# Antibody Fv variants against human sialoadhesin

The target is an Ig-like C2-type domain of human sialoadhesin.

Target sequence: EGVRVILAPEAAVPEGAPITVTCADPAAHAPTLYTWYHNGRWLQEGPAASLSFLVATRAHAGAYSCQAQDAQGTRSSRPAALQ

Starting Fv, numbered sequentially along each chain: VH: EVQLVESGGGLVQPGGSLRLSCAASGFTLSDDQMNWVRQAPGKGLEWVGEIDNTFLGGTTHYAESVKGRFTISRDDSKNSLYLQMNSLKTEDTAVYYCARTAKSEGGGRRRRGGFDPWGQGTTVTVSS VL: DIVMTQTPLSLSVTPGQPASISCKSSQSLTTPNGYTYLNWVLQKPGQSPQRLIYEVSNRDSGVPDRFSGSGSGTDFTLKISRVEAEDVGVYYCMQSFGYYTFGQGTKLEIK

All structures and outcomes here are computed predictions, with no laboratory measurement behind them.

## 1. Heavy R110K

Heavy R110K, in CDR-H3, ranks level with the baseline, which remains the starting design. Lysine lies against target W42 as arginine does and adds a hydrogen bond through its backbone. Either long, basic side chain appears to serve.

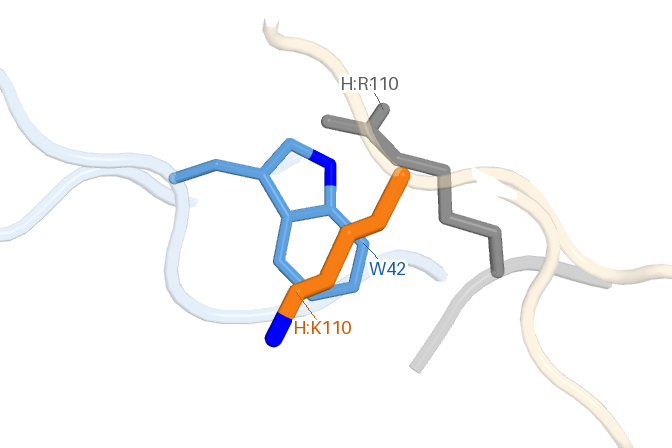
Heavy R110K beside target W42, with the old binder laid onto the new pose, the old side chain gray, the new one orange and the target blue. In every panel, a dashed line is a polar contact in that particular model; a bond that most other predictions lack is treated as absent in the text.

## 2. Heavy T59Q

Heavy T59Q, in CDR-H2, leaves predicted affinity about the same and is not kept. Glutamine preserves threonine's hydrogen bond to the backbone of target S52, also bonds to its side chain, and rests against target L51 and S52. The cost of ordering a longer side chain may offset these additions.

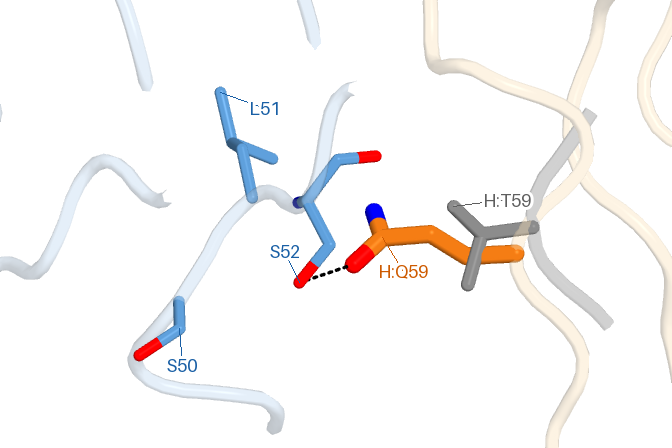
Heavy T59Q with target S50, L51 and S52.

## 3. Light Y37V

Light Y37V is predicted to bind worse. The CDR-L1 tyrosine sits against target L33 and E45 and hydrogen-bonds to the latter. Valine cannot be placed reliably, but probably lacks the reach for these contacts and has no hydroxyl to offer.

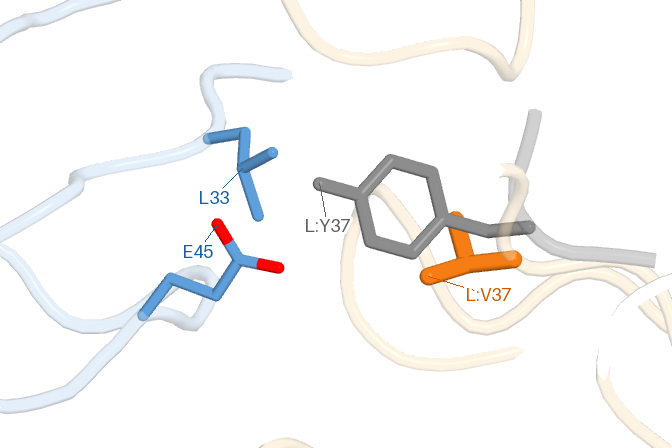
Light Y37V with target L33 and E45.

## 4. Light F97Y + light G98W

The CDR-L3 mutant light F97Y + light G98W ranks lower. In the baseline, light F97 covers target P31, T32 and L33, while light G98 grazes target P47. Neither replacement has a well-defined position. Added bulk may crowd the loop, though the two effects cannot be separated.

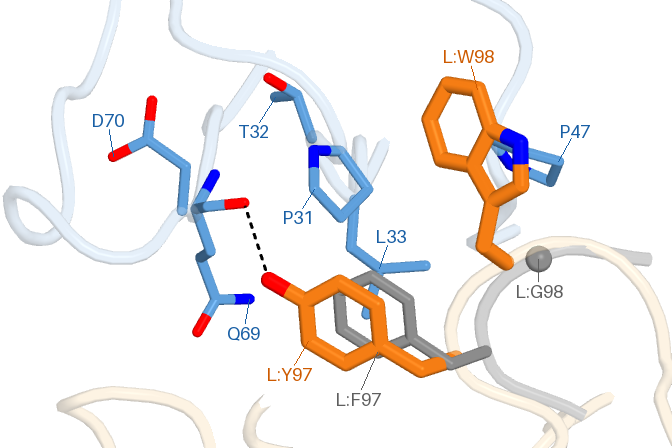
Light F97Y + light G98W with target P31, T32, L33, P47, Q69 and D70.

## 5. Heavy R109G

Heavy R109G is computed to be neutral and is not retained. Arginine and glycine alike only brush target W42 and E45, suggesting that this CDR-H3 side chain contributes little in this baseline.

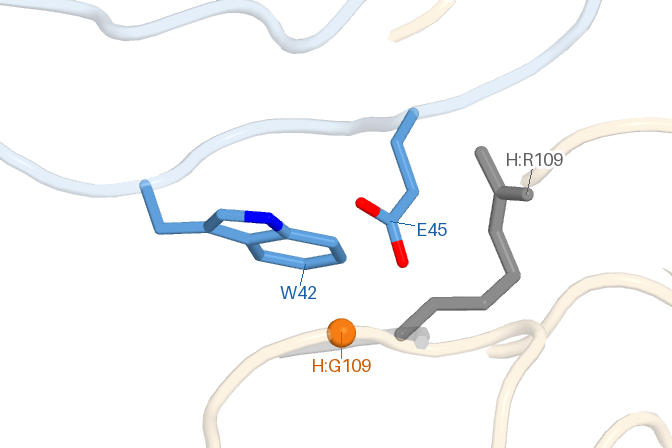
Heavy R109G near target W42 and E45, with the old binder laid onto the new pose.

## 6. Light P32Y

With light P32Y, predicted affinity holds steady and the baseline stands. The CDR-L1 proline contacts target Q69 and G73, whereas tyrosine contacts target Q72 and G73 and hydrogen-bonds to the backbone of target A71. The exchange appears roughly even.

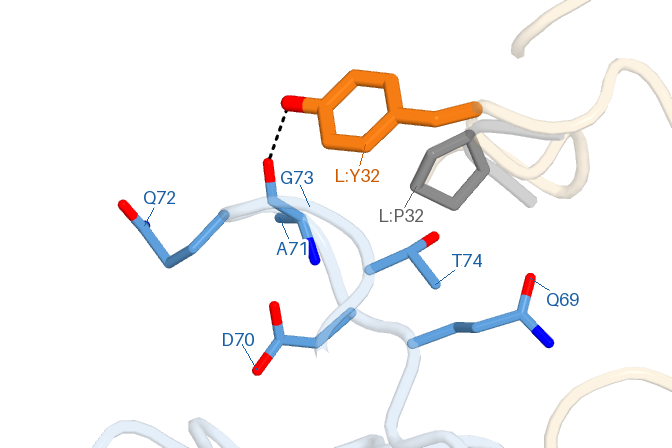
Light P32Y with target Q69 through T74.

## 7. Heavy R111F

Heavy R111F is expected to be a much weaker binder. The CDR-H3 arginine lies along target E45 and G46, with hydrogen bonds to E45 involving the backbone on both sides. Phenylalanine's placement is uncertain. A rigid, nonpolar ring plausibly suits this acidic stretch of strand poorly.

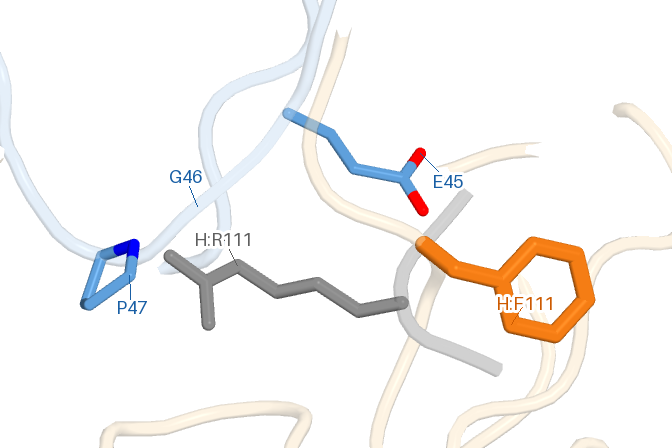
Heavy R111F with target E45, G46 and P47.

## 8. Light N33K

Light N33K ranks about the same and is not adopted. The CDR-L1 asparagine hydrogen-bonds to target Q69, while lysine finds no lasting partner, so that bond seems dispensable.

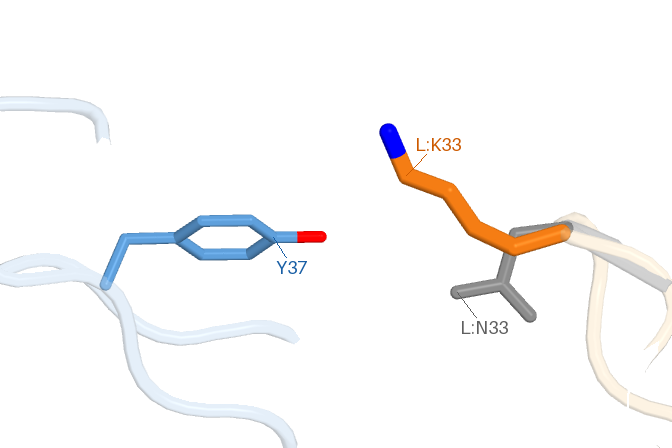
Light N33K and target Y37, with the old binder laid onto the new pose.

## 9. Heavy R112E

Heavy R112E, in CDR-H3, is computed to be unfavorable. Arginine makes only marginal contact with target E45, and the new glutamate is not positioned with confidence. Repulsion between the acids is a likely explanation, since charges interact even without close contact.

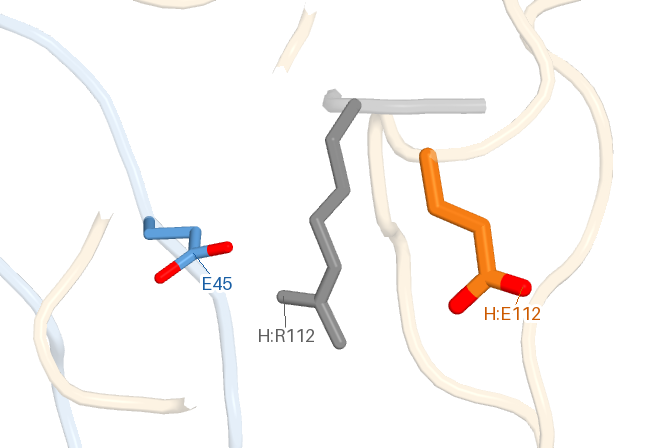
Heavy R112E with target E45.

## 10. Heavy K103Y

With heavy K103Y, predicted affinity rises sharply, and the mutant becomes the baseline. The CDR-H3 lysine has no consistent target contact, but tyrosine settles against target W42. Heavy D52 also gains a hydrogen bond to target Q44. The aromatic ring probably helps by burying tryptophan surface that lysine leaves uncovered.

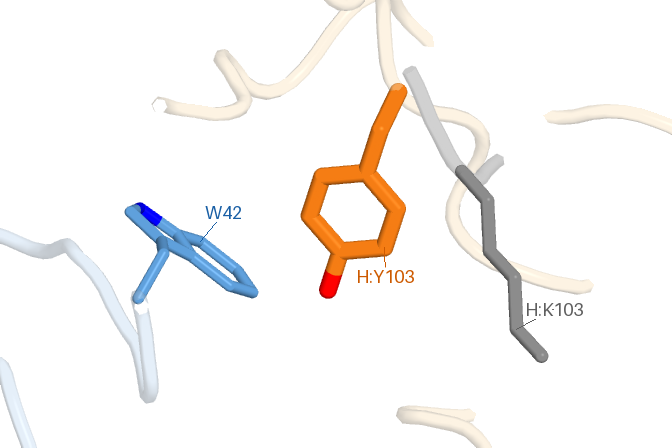
Heavy K103Y with target W42.

## 11. Heavy R110A + light P32V

Heavy R110A + light P32V is predicted to bind far worse. Alanine still touches target W42 but loses the backbone hydrogen bond that arginine makes in this baseline. Valine trades proline's contact with target G73 for target T74 and bonds through its backbone to target Q69.

Elsewhere, heavy D52 and heavy R109 lose hydrogen bonds to target Q44 and T35, respectively, and heavy F55 exchanges target A59 for F53. The lost polar contacts may explain the drop, but it cannot be assigned to either change.

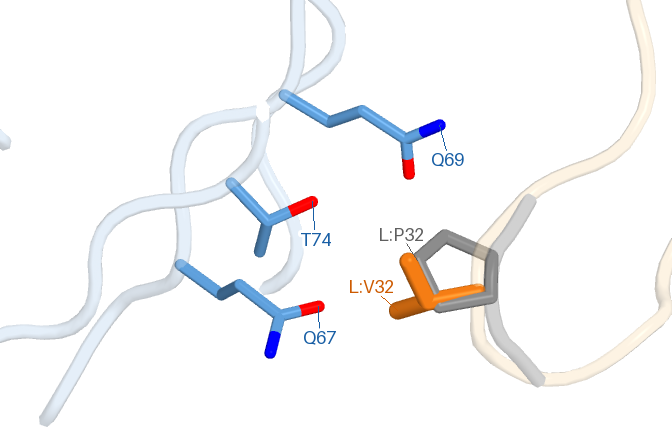
Light P32V with target Q67, Q69 and T74, the old binder laid onto the new pose.

## 12. Heavy D52L

Heavy D52L, in CDR-H2, ranks higher and is carried forward. Aspartate's hydrogen bond to target Q44 gives way to a glancing contact, so the contacts do not explain the gain. One possibility is that leucine avoids the cost of stripping water from a charge at the interface.

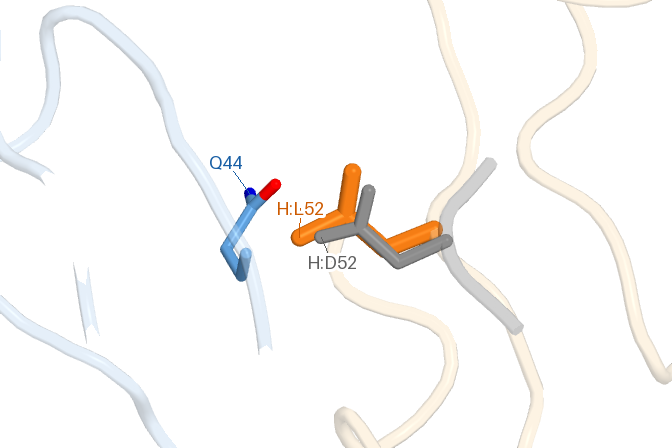
Heavy D52L with target Q44.

## 13. Heavy F55M + heavy R110M

For heavy F55M + heavy R110M, predicted affinity falls steeply. In CDR-H2, heavy M55 keeps phenylalanine's contacts with target A59 and H60 but loses target L43. Heavy M110 retains arginine's packing and backbone bond to target W42, and light F97 gains contact with target T32. Loss of the ring, the positive charge or both could be responsible.

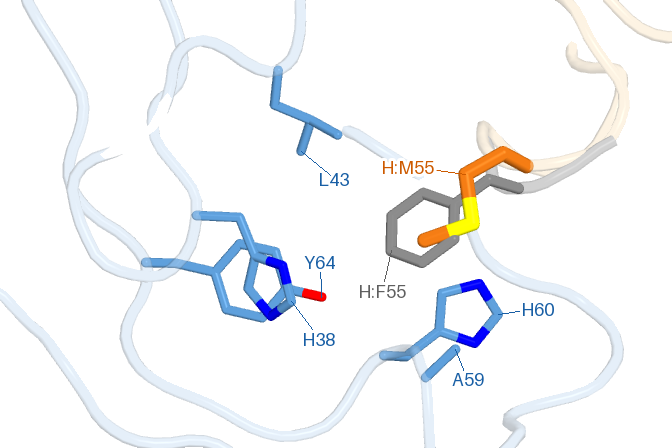
Heavy F55M with target H38, L43, A59, H60 and Y64.

## 14. Heavy G113T + light P32G

Heavy G113T + light P32G ranks alongside the baseline and is set aside. Heavy position 113, in CDR-H3, has no stable target contact with either residue. Light G32 gives up proline's contact with target G73 and only skims target T74. Light F97 gains target T32, while heavy R112 stops packing against target E45. The proline appears nonessential here.

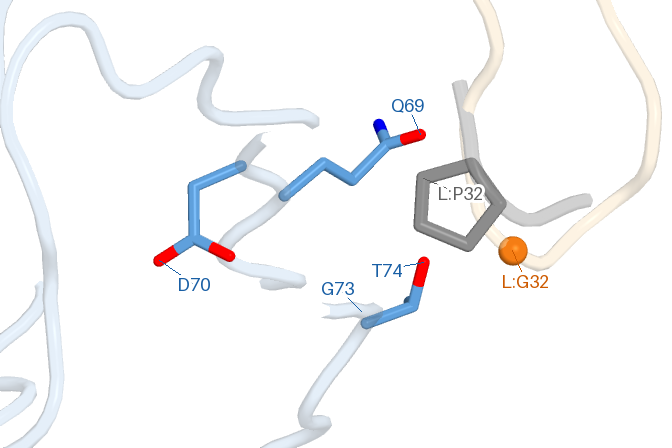
Light P32G with target Q69, D70, G73 and T74.

## 15. Light P32G + light Y99P

Light P32G + light Y99P is computed to be strongly unfavorable. Glycine again loosens the contact with target G73, while proline in CDR-L3 still meets target P47, as tyrosine does. Heavy L56 and heavy R112 gain target F53 and G46, respectively, and heavy R109 loses target W42.

These shifts do not readily explain the drop. Because light P32G is tolerated in mutant 14, light Y99P is the likelier cause, perhaps by constraining the loop backbone, although it is not tested alone.

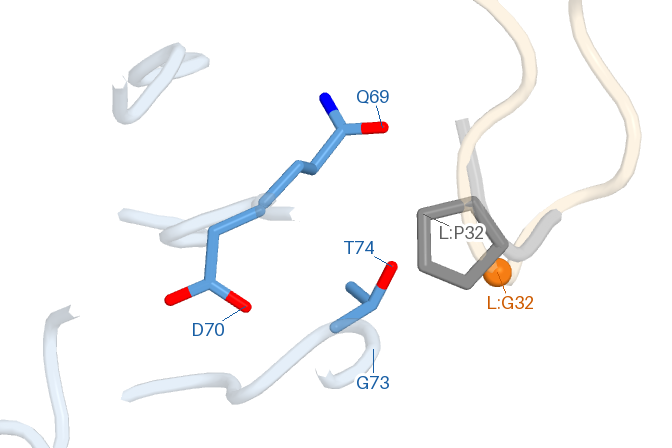
Light P32G beside target Q69, D70, G73 and T74.

## 16. Heavy G57S + heavy G113T

Heavy G57S + heavy G113T is predicted to bind better, and both changes enter the baseline. The CDR-H2 glycine scarcely reaches target S52 and F53. Serine hydrogen-bonds to the backbone of target S52 and L54 and fits against target F53 and L54. Heavy T113 still makes no steady contact.

Heavy F55 and L56 also gain target F53, heavy Q33 bonds to target Q44, and heavy R109 loses target W42. A small hydroxyl satisfying exposed backbone is a plausible source of the gain, but the threonine may contribute indirectly.

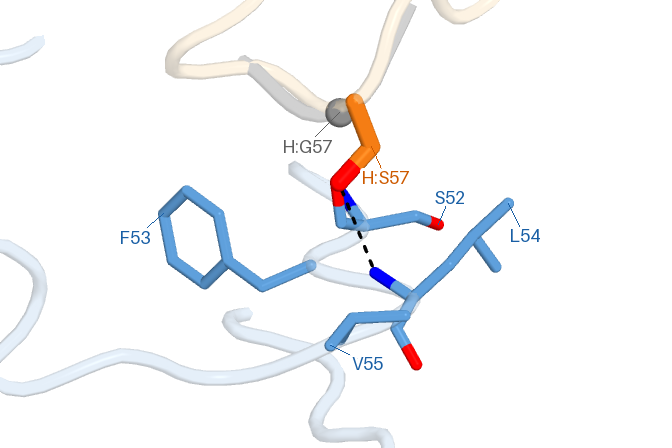
Heavy G57S with target S52, F53, L54 and V55.

## 17. Heavy F55L + heavy Y103N

Heavy F55L + heavy Y103N ranks far lower. Leucine keeps the backbone hydrogen bond to target H60 but loses phenylalanine's packing against target L43, F53, A59 and H60. Asparagine loses tyrosine's contact with target W42. Heavy Q33 no longer bonds to target Q44, although heavy R109 gains a salt bridge to target E45. The loss of aromatic packing probably dominates, with each site's share unknown.

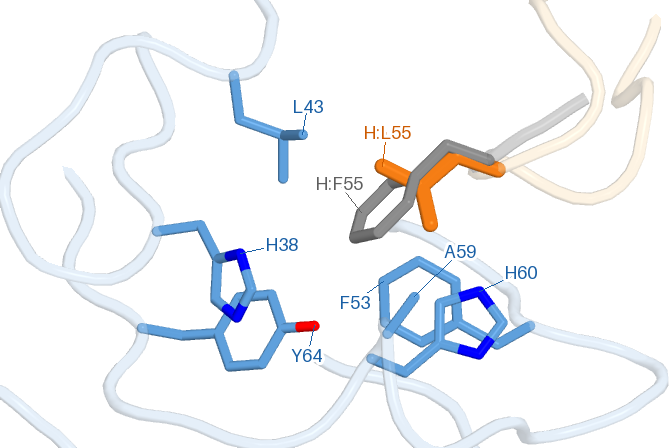
Heavy F55L with target H38, L43, F53, A59, H60 and Y64.

## Final design and predicted preferences

The best design is mutant 16, which carries heavy D52L + heavy G57S + heavy K103Y + heavy G113T and is expected to be a much stronger binder than the start.

Final sequence: VH: EVQLVESGGGLVQPGGSLRLSCAASGFTLSDDQMNWVRQAPGKGLEWVGEILNTFLSGTTHYAESVKGRFTISRDDSKNSLYLQMNSLKTEDTAVYYCARTAYSEGGGRRRRTGFDPWGQGTTVTVSS VL: DIVMTQTPLSLSVTPGQPASISCKSSQSLTTPNGYTYLNWVLQKPGQSPQRLIYEVSNRDSGVPDRFSGSGSGTDFTLKISRVEAEDVGVYYCMQSFGYYTFGQGTKLEIK

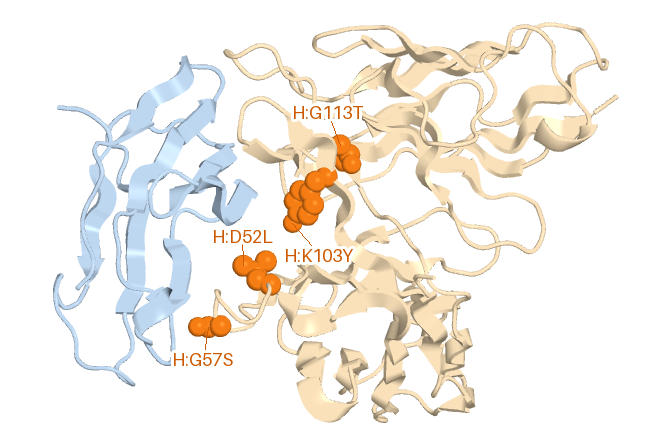
The final complex, with the target pale blue, the binder pale orange and side chains that differ from the start as orange spheres.

The final interface is modelled with confidence. On the heavy chain, the predictions favor an aromatic residue at 103 against target W42, the largest gain from a single change. They also favor a hydrophobic CDR-H2, with heavy F55 and L56 around target L43 and F53, and leucine over aspartate at heavy 52. A small hydrogen-bonding residue at heavy 57 is favored in combination with heavy T113.

Near target E45, the predictions favor a basic CDR-H3. Heavy R112 forms a salt bridge there in the final model and makes the backbone bonds that heavy R111 supplies at the start. Heavy 110 accepts arginine or lysine. On the light chain, the favored design keeps aromatic Y37 against target L33 and E45, F97 against target P31 and L33, and Y99 against target P47. Light 32, light 33 and heavy 59 appear more permissive.

The predictions disfavor phenylalanine at heavy 111, an acid at heavy 112 and a short nonpolar residue at light 37. On the less specific evidence of paired changes, they also argue against removing the rings at heavy 55, heavy 103 or light 99, neutralizing heavy 110, and enlarging light 97 and 98 together.